# Tuning a nanobody against a DUF2769 protein

The target is a DUF2769 domain-containing protein from the Parcubacteria group.

Target sequence: MKPIDSQENLIKCICGRCPLYTDCNRGKKEGLFCARQKSVCPLDNTKMCICGACPVYDENKLAGGYFCIKEISEQ

Starting nanobody, numbered sequentially rather than by an antibody scheme: QLQLVESGGGLVQAGGSLRLSCTASGSAYAMGWFRQGPGKEREFVAVIYSNGGRTYYVDSVKGRFTISRDNAKNTLYLQMNSLKSEDTAVYYCAAAIITPTGVDTYWGKGTRVTVSS

Folding the sequences together gives this model.
């Protein structure tokens, strides 16, 4: 189930600490990709995704990963 | 310090199968496989997460490769079926650990897979 875009989930979110997260994402204040949309920034998929380690991911029983590159519906 | 040791690489004919193993010295939030073909940059292959065993694959290997792990043995596996010459690469085991300052990524030394026609 797609997570709720809420302040509680934004606080729990670890996207900003992910190896794929860049200054482009930070400048545009992107985050919580599993509840929102994929990034508008060019991201490097040669880096390891950590979505599965996120509390929001766990609490919502998500599957897949790389939500910053692909929307949750594409998985 | 997390140590990762890959094994199972070798020479295989196209259409064949090969199973890679990676033994870790400890647990990690995410473990996965990357590969680097001749003259190419390292690319993502597959990842499995410690919570719930969730997986994700690059499109080019979906339906052919299966990532799995055995928590009791701290061992990561990659079952590679229907191998193609483009799968020829050094395969690297990788792991991610979340720390107070970010995410630390650890890499094995690699195991070579050669797919011949």
């Amino acid at each position: 189930m797609k997570p709720i875009d809420s302040q509680e989930n934004l606080i729990k979110c670890i996207c900003g600490r992910c190896p794929l997260y860049t200054d482009c994402n930070r400048g545009k204040k992107e985050g919580l990709f599993c509840a929102r949309q994929k990034s508008v920034c060019p991201l490097d998929n040669t880096k390891m995704c950590i979505c599965g380690a996120c509390p929001v991911y766990d609490e919502n029983k998500l599957a897949g990963g790389y939500f910053c590159i692909k929307e949750i519906s594409e998985q | 310090q997390l140590q990762l040791v890959e094994s199972g690489g070798g020479l295989v004919q196209a259409g064949g199968s090969l199973r890679l193993s990676c033994t870790a010295s400890g647990s990690a939030y995410a473990m996965g496989w990357f590969r680097q073909g001749p003259g190419k940059e390292r690319e993502f292959v597959a990842v499995i997460y410690s919570n719930g065993g969730r997986t994700y694959y690059v499109d080019s290997v979906k339906g052919r490769f299966t990532i799995s792990r055995d928590n009791a043995k701290n061992t990561l596996y990659l079952q590679m079926n229907s191998l193609k010459s483009e799968d020829t690469a050094v395969y690297y085991c990788a792991a991610a650990i979340i720390t107070p300052t970010g995410v630390d990524t650890y890499w094995g030394k690699g195991t070579r897979v050669t797919v011949s026609s």

All structures and outcomes here are computed predictions, not assay measurements.

## Mutant 1: I98L

Is I98L, in the binder's CDR3 loop, harmful or helpful?

Result: Neither, according to the prediction. Leucine keeps isoleucine's size and hydrophobicity while moving its branch point. Neither the starting design nor this mutant settles into a reliable position on the target, so there are no contacts to compare. The starting design remains the current lead.

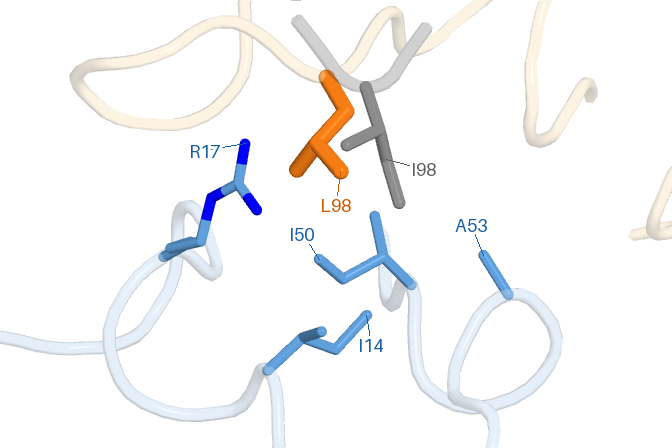
I98L with the old side chain in gray, the new one in orange, and target residues I14, R17, I50 and A53 in blue. The close-ups each come from a single predicted structure, whose polar contacts are dashed; some don't hold up in repeat predictions, and the text doesn't count them.

## Mutant 2: G32R

What happens to binding if we go with G32R, in the framework strand just after CDR1?

Result: Predicted binding gets weaker. A long, charged side chain may be hard to accommodate where glycine has none, but with both designs placed uncertainly, no contact confirms this. G32 stays.

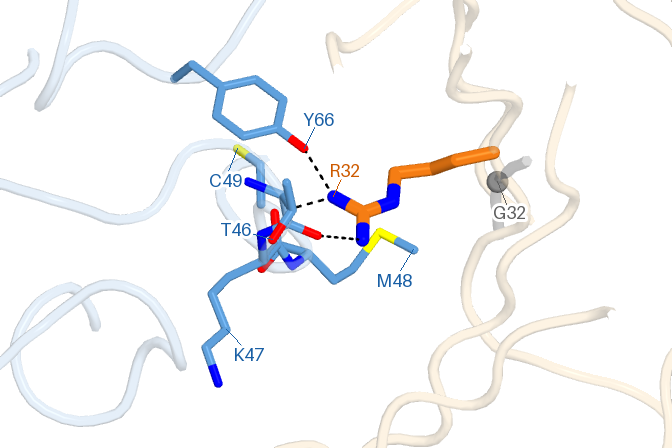
G32R with target residues T46, K47, M48, C49 and Y66.

## Mutant 3: A30L

Does A30L, at the end of CDR1, favour binding or disfavour it?

Result: Neither, the prediction suggests. Leucine offers more hydrophobic surface than alanine, yet the binder still finds no well-defined way to sit on the target. The mutation is not kept.

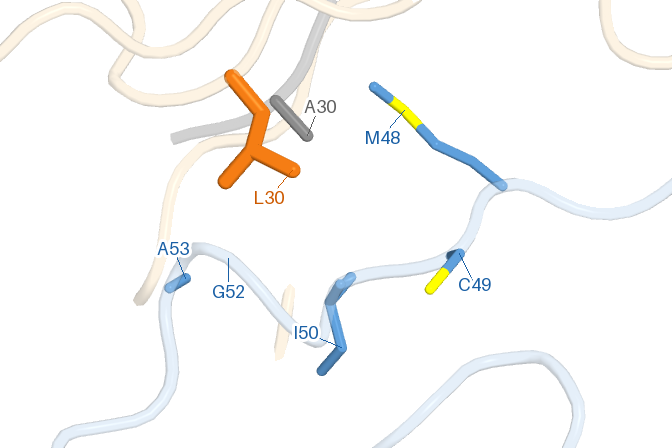
A30L with target residues M48, C49, I50, G52 and A53.

## Mutant 4: R54L/P100W

How does R54L/P100W look for binding?

Result: Poor; predicted binding deteriorates. CDR2 loses a positive charge, while CDR3 trades a rigid proline for a bulky aromatic residue. With no trustworthy contacts before or after, and two mutations made together, we cannot assign the loss to either. Both are dropped.

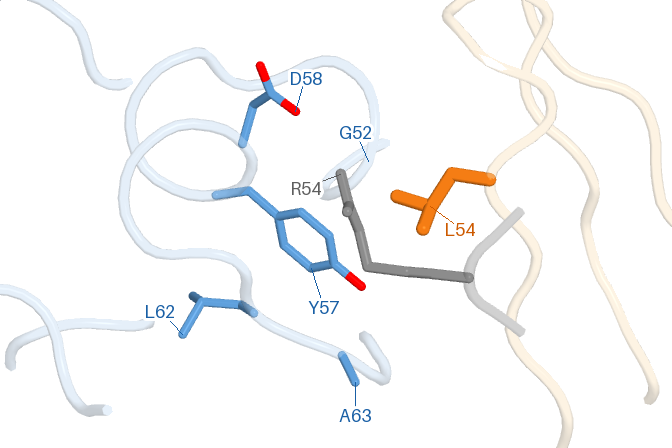
R54L, one of the paired mutations, with target residues G52, Y57, D58, L62 and A63.

## Mutant 5: R54L/T105F

Does R54L/T105F strengthen or weaken the complex with the target?

Result: Weakens it, as modelled. This time the CDR2 leucine comes with a phenylalanine near the end of CDR3, and the binder's placement remains unresolved. Suspicion falls on R54L as the mutation shared by two weaker mutants, though neither isolates it. The starting design is still the current lead.

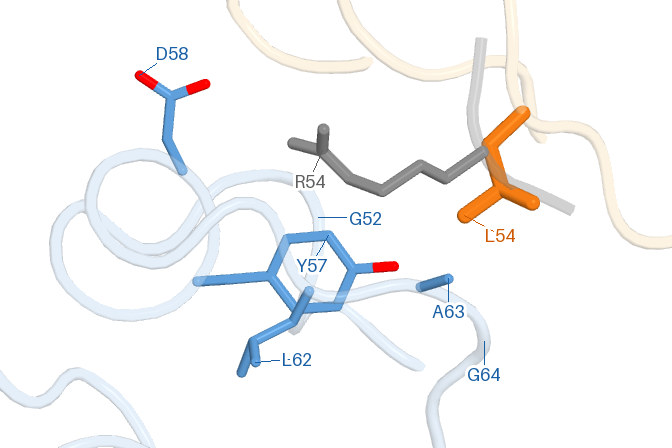
R54L with target residues Y57, D58, L62, A63 and G64.

## Mutant 6: Y49W

Is Y49W, near the start of CDR2, harmful or helpful?

Result: Helpful, according to the prediction. The binder now takes up a well-defined position. Its W49 donates a hydrogen bond to the backbone of target C49 and rests against target C49, I50 and G52.

Tryptophan plausibly suits this patch because glycine leaves the target backbone accessible to a broad, flat ring, while the indole NH can pair with a backbone carbonyl. This mutant becomes the current lead.

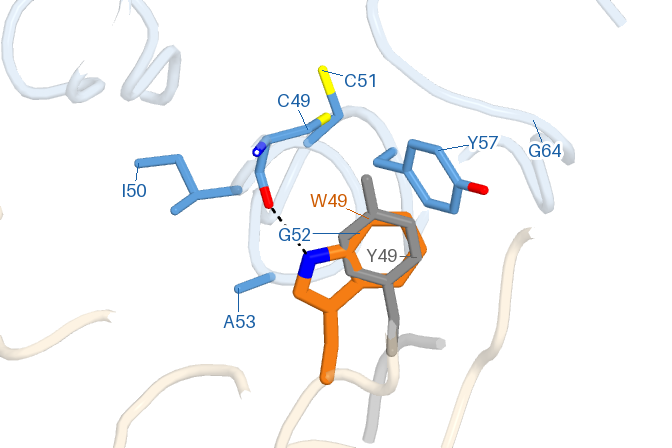
Y49W with target residues C49, I50, C51, G52 and A53.

## Mutant 7: R54L

What happens to binding if we make R54L alone in the current lead?

Result: Binding is predicted to weaken. In the current lead, binder R54 lies against target Y57 and D58 and forms a salt bridge with the aspartate. With leucine, the binder can no longer be placed reliably.

Arginine combines a long stem for packing with a charged, hydrogen-bonding tip. Leucine probably lacks the reach or polarity that this site calls for, so R54 stays.

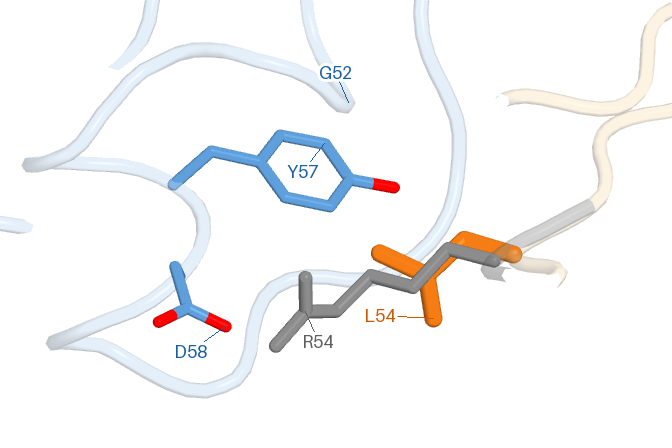
R54L with target residues G52, Y57 and D58.

## Mutant 8: Y56S

Does Y56S, on the strand leaving CDR2, favour binding or disfavour it?

Result: Disfavours it, in the prediction. Binder Y56 covers the target loop at G64, G65 and Y66, and hydrogen bonds to target K70. With serine, the arrangement of the complex becomes uncertain. Serine retains a hydroxyl but is probably too short to reach this loop. The current lead keeps Y56.

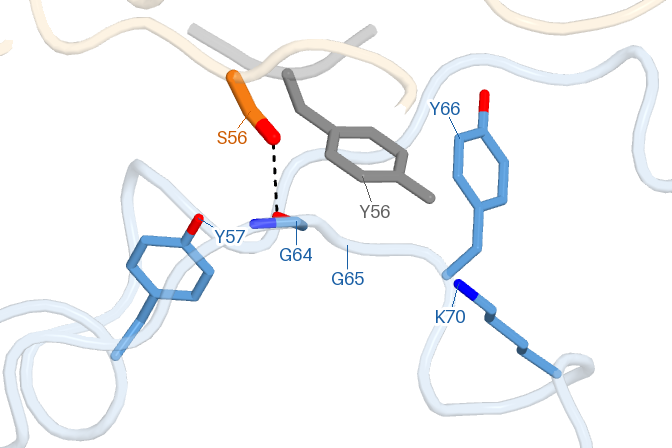
Y56S with target residues Y57, G64, G65, Y66 and K70.

## Mutant 9: V103T

How does V103T, in CDR3, look for binding?

Result: Promising; predicted binding improves. Binder V103 makes a backbone-to-backbone hydrogen bond with target R17 and nestles against target R17, P19 and I50. Threonine preserves that bond and the P19 contact, gives up the other packing, and adds a side-chain hydrogen bond to the R17 backbone.

Threonine has nearly the shape of valine, with a hydroxyl replacing a methyl group. The gain likely comes from putting that hydroxyl beside an available backbone partner. T103 joins W49 in the current lead.

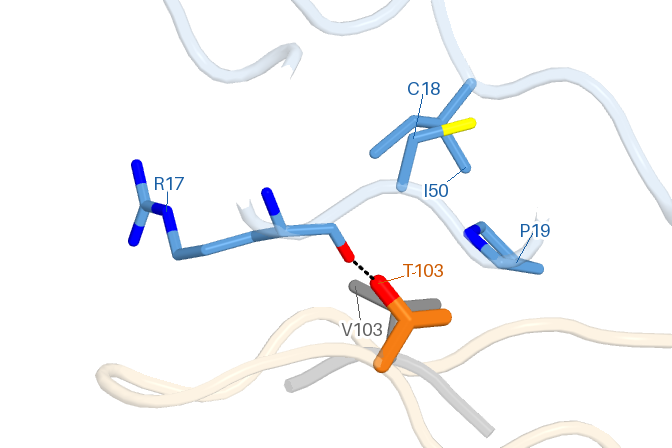
V103T with target residues R17, C18, P19 and I50.

## Mutant 10: P100Q

Does P100Q strengthen or weaken the complex with the target?

Result: It is predicted to do neither. Binder P100 only grazes target R17, and glutamine does the same. This CDR3 position seems too peripheral for a new polar group to find much to do. The current lead is unchanged.

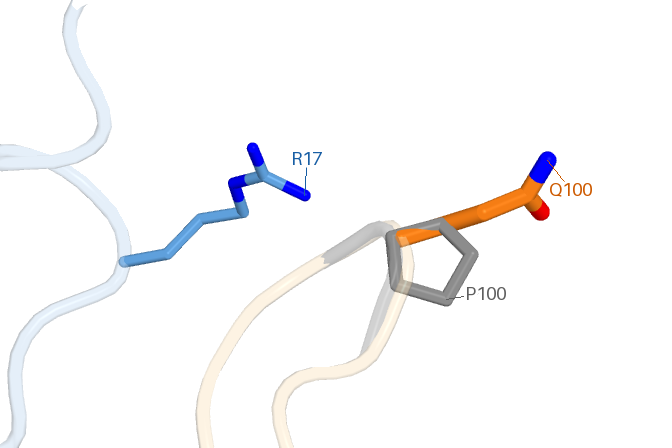
P100Q with target residue R17.

## Mutant 11: Y29D/N51R

Is Y29D/N51R, which alters both CDR1 and CDR2, harmful or helpful?

Result: Helpful, and by a large predicted margin. Binder N51 hydrogen bonds to the backbone of target G52. Arginine instead stretches along target A53, P55 and D58, forming a salt bridge with D58. Binder Y29 has no consistent target contact, and D29 merely brushes target A53. Elsewhere, binder T105 comes to rest on target P19, and binder R54 loses its own salt bridge with D58.

The arginine is the more conspicuous change, since its length and charge complement this helical patch. However, removing the bulky tyrosine or adding the aspartate could also matter, and this mutant cannot separate those effects. Both mutations enter the current lead.

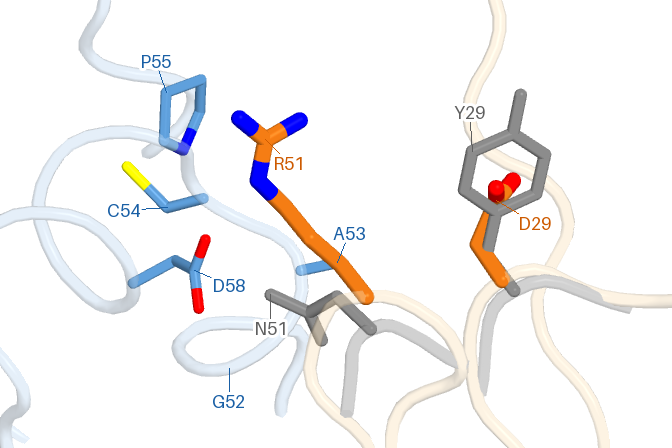
Y29D/N51R with target residues G52, A53, C54, P55 and D58.

## Mutant 12: Y56N/P100D

What happens to binding if we go with Y56N/P100D?

Result: Nothing really; predicted binding is roughly unchanged. Binder N56 still meets target G64 but loses the tyrosine's contacts with G65 and Y66. Binder D100, like proline, hardly reaches target R17, despite their opposite charges.

An aromatic ring at position 56 therefore seems dispensable in this setting. Asparagine may reach just far enough where serine does not, though the changed lead and the second mutation blur that comparison. Neither mutation is kept.

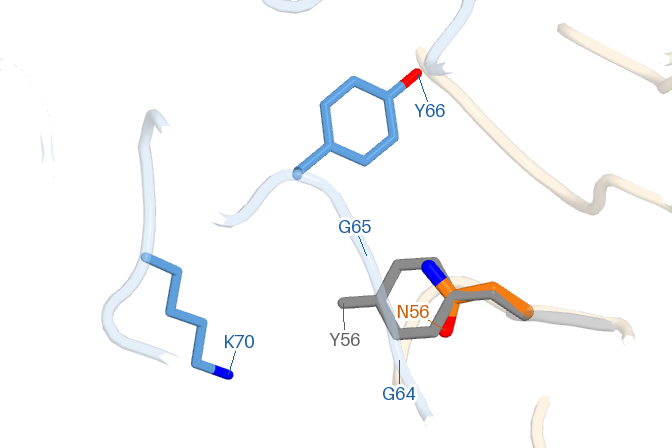
Y56N with target residues G64, G65, Y66 and K70.

## Mutant 13: W49Y

Does W49Y, a return to the starting residue, favour binding or disfavour it?

Result: Disfavours it, as computed. Tyrosine still hydrogen bonds to the backbone of target C49 and lies against target I50 and G52, but its packing shifts from C49 to A53. Binder R51 loses its contact with A53, while binder R54 regains the salt bridge with target D58 and binder A94 meets target M48.

Since the hydrogen bond survives, tryptophan's advantage probably lies in how its larger ring fits the surface. W49 stays.

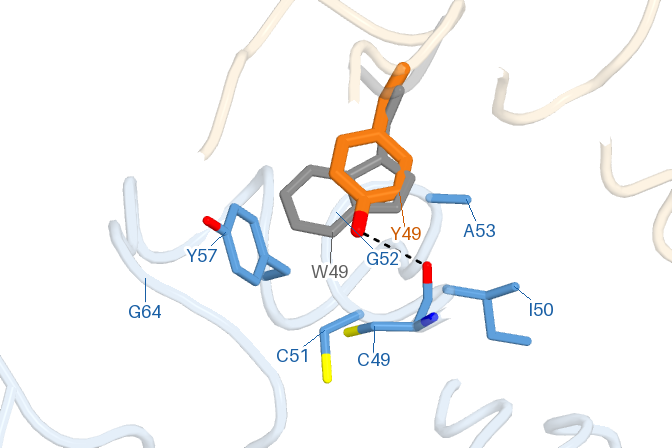
W49Y with target residues C49, I50, C51, G52 and A53.

## Mutant 14: T105V

How does T105V look for binding?

Result: Unremarkable, with predicted binding about the same. Threonine and valine both lean on target P19, suggesting that this contact depends on a small branched shape and has little need of the hydroxyl. Binder A94 also gains contact with target M48, to no evident benefit. The current lead keeps T105.

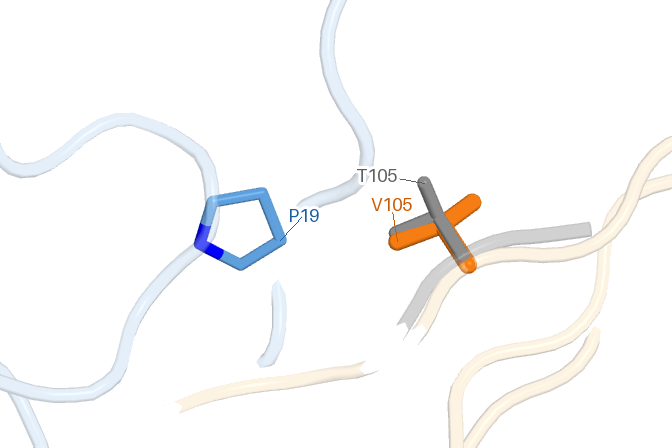
T105V with target residue P19.

## Mutant 15: T99R/T105V

Does the CDR3 pair T99R/T105V strengthen or weaken the complex with the target?

Result: Does neither, as modelled. Binder residue 99 hydrogen bonds to target R17 through its own backbone, which arginine can supply as well as threonine. V105 again sits against target P19.

Elsewhere, binder A94 replaces A96 in contact with target M48, and the salt bridge between binder D59 and target K70 disappears. These shifts appear either minor or mutually offsetting. Neither mutation is carried forward.

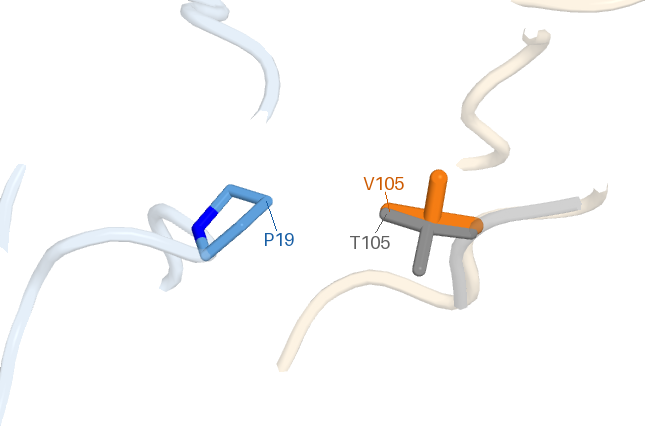
T105V, one of the paired mutations, with target residue P19.

## Mutant 16: R51S

Is R51S harmful or helpful?

Result: Neither, the prediction suggests. Serine gives up the arginine's packing against target A53, P55 and D58, along with its salt bridge, and only skims target G52, A53 and D58.

The contacts do not explain why so little changes. The outcome does warn against crediting the large gain of Y29D/N51R to that salt bridge: the change at position 29, or the removal of asparagine, may matter more than the structure suggests. The current lead retains R51.

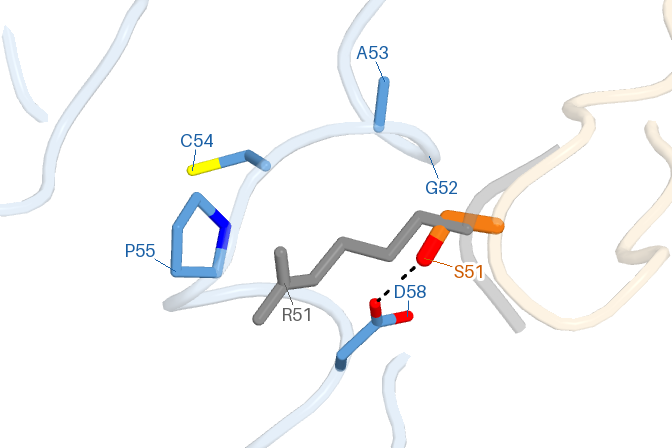
R51S with target residues G52, A53, C54, P55 and D58.

## Mutant 17: W49H/R51W

What happens to binding if we go with W49H/R51W?

Result: Predicted binding gets much weaker. Binder H49 still touches target I50 and G52, but it loses the packing against C49, and its hydrogen bond moves from the C49 backbone to that of G52. Binder W51 makes no lasting contact with the target. Binder R54 trades its hydrogen bond to the target L62 backbone for packing and a salt bridge with D58, and binder A96 leaves target M48.

Histidine may be too small to stand in for tryptophan, and position 51 may tolerate a small residue more readily than a rigid, bulky one. Neither mutation is tested alone, so their shares are unknown. Both are dropped.

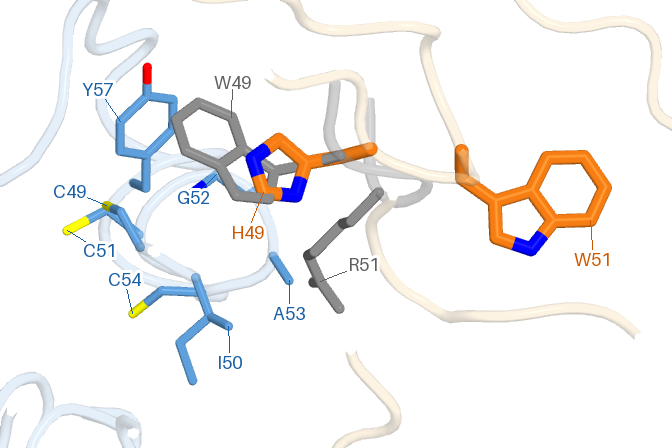
W49H/R51W with target residues C49, I50, G52, A53 and Y57.

## Mutant 18: W49Y/G102E

Does W49Y/G102E favour binding or disfavour it?

Result: Disfavours it, in the prediction. Binder Y49 again keeps the hydrogen bond to target C49 while its packing slides toward A53. Binder R51 loses its contacts with target A53 and D58, and the salt bridge passes to binder R54. In CDR3, E102 has only the same glancing contact with target R17 as glycine.

W49Y is already unfavourable alone, so it probably accounts for the decline, and the added negative charge does not rescue it. The current lead stands.

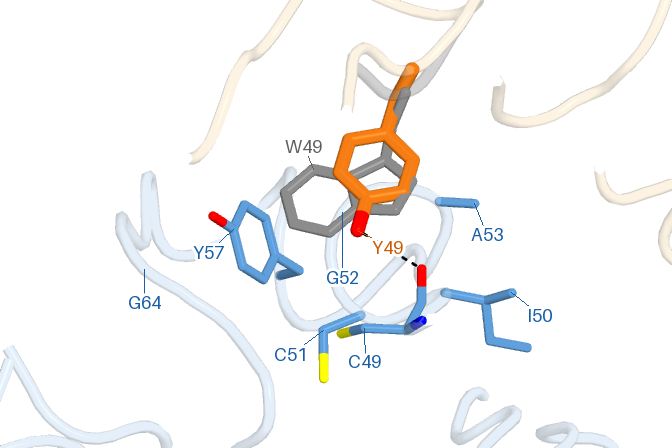
W49Y, one of the paired mutations, with target residues C49, I50, G52 and A53.

## The final design and what the target wants

The best design in the series is mutant 11, which carries Y29D/Y49W/N51R/V103T relative to the start. It is predicted to bind far better than the starting nanobody, with a confidently modelled interface.

Final sequence: QLQLVESGGGLVQAGGSLRLSCTASGSADAMGWFRQGPGKEREFVAVIWSRGGRTYYVDSVKGRFTISRDNAKNTLYLQMNSLKSEDTAVYYCAAAIITPTGTDTYWGKGTRVTVSS

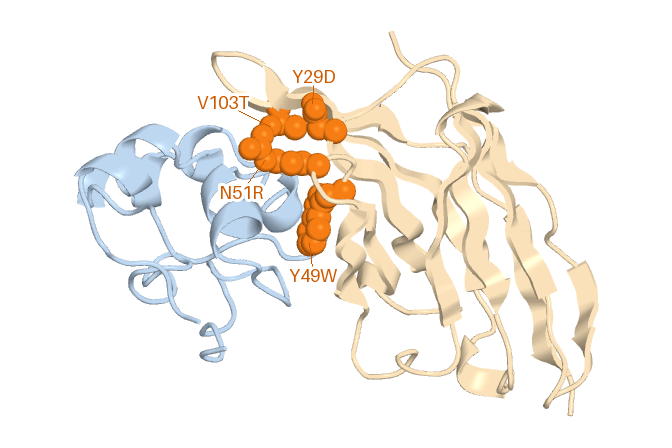
The whole final complex, with the target in pale blue, the binder in pale orange, and the side chains of Y29D/Y49W/N51R/V103T as orange spheres.

The predictions favour a binder that combines close packing with hydrogen bonds to the target's backbone. The clearest preference is tryptophan at binder position 49, covering target C49, I50 and G52. Position 54 favours arginine over leucine; in the final design it lies against target Y57 and hydrogen bonds to the L62 backbone. At position 103, threonine is preferred to valine, probably because its hydroxyl reaches the backbone of target R17.

Around these positions, binder A30, F34 and A96 gather at target M48, and binder R42 hydrogen bonds to the backbone of target T46. Binder F44 and Y56 meet target Y66, binder I98 lies against target R17 and I50, and binder D59 pairs with target K70. Binder D29 and R51 are favoured as a pair, although serine serves about equally well at 51. Position 105 accepts threonine or valine against target P19, and the substitutions that retain the interface at positions 99 and 100 bring no evident gain.

The predictions argue against smaller rings at binder position 49, especially histidine combined with tryptophan at 51. They also disfavour leucine at 54, serine at 56 and, at least in the starting design, arginine at 32. Acidic residues at 100 or 102 form no salt bridge with target R17 in these mutants, so an opposite charge nearby should not by itself be expected to help.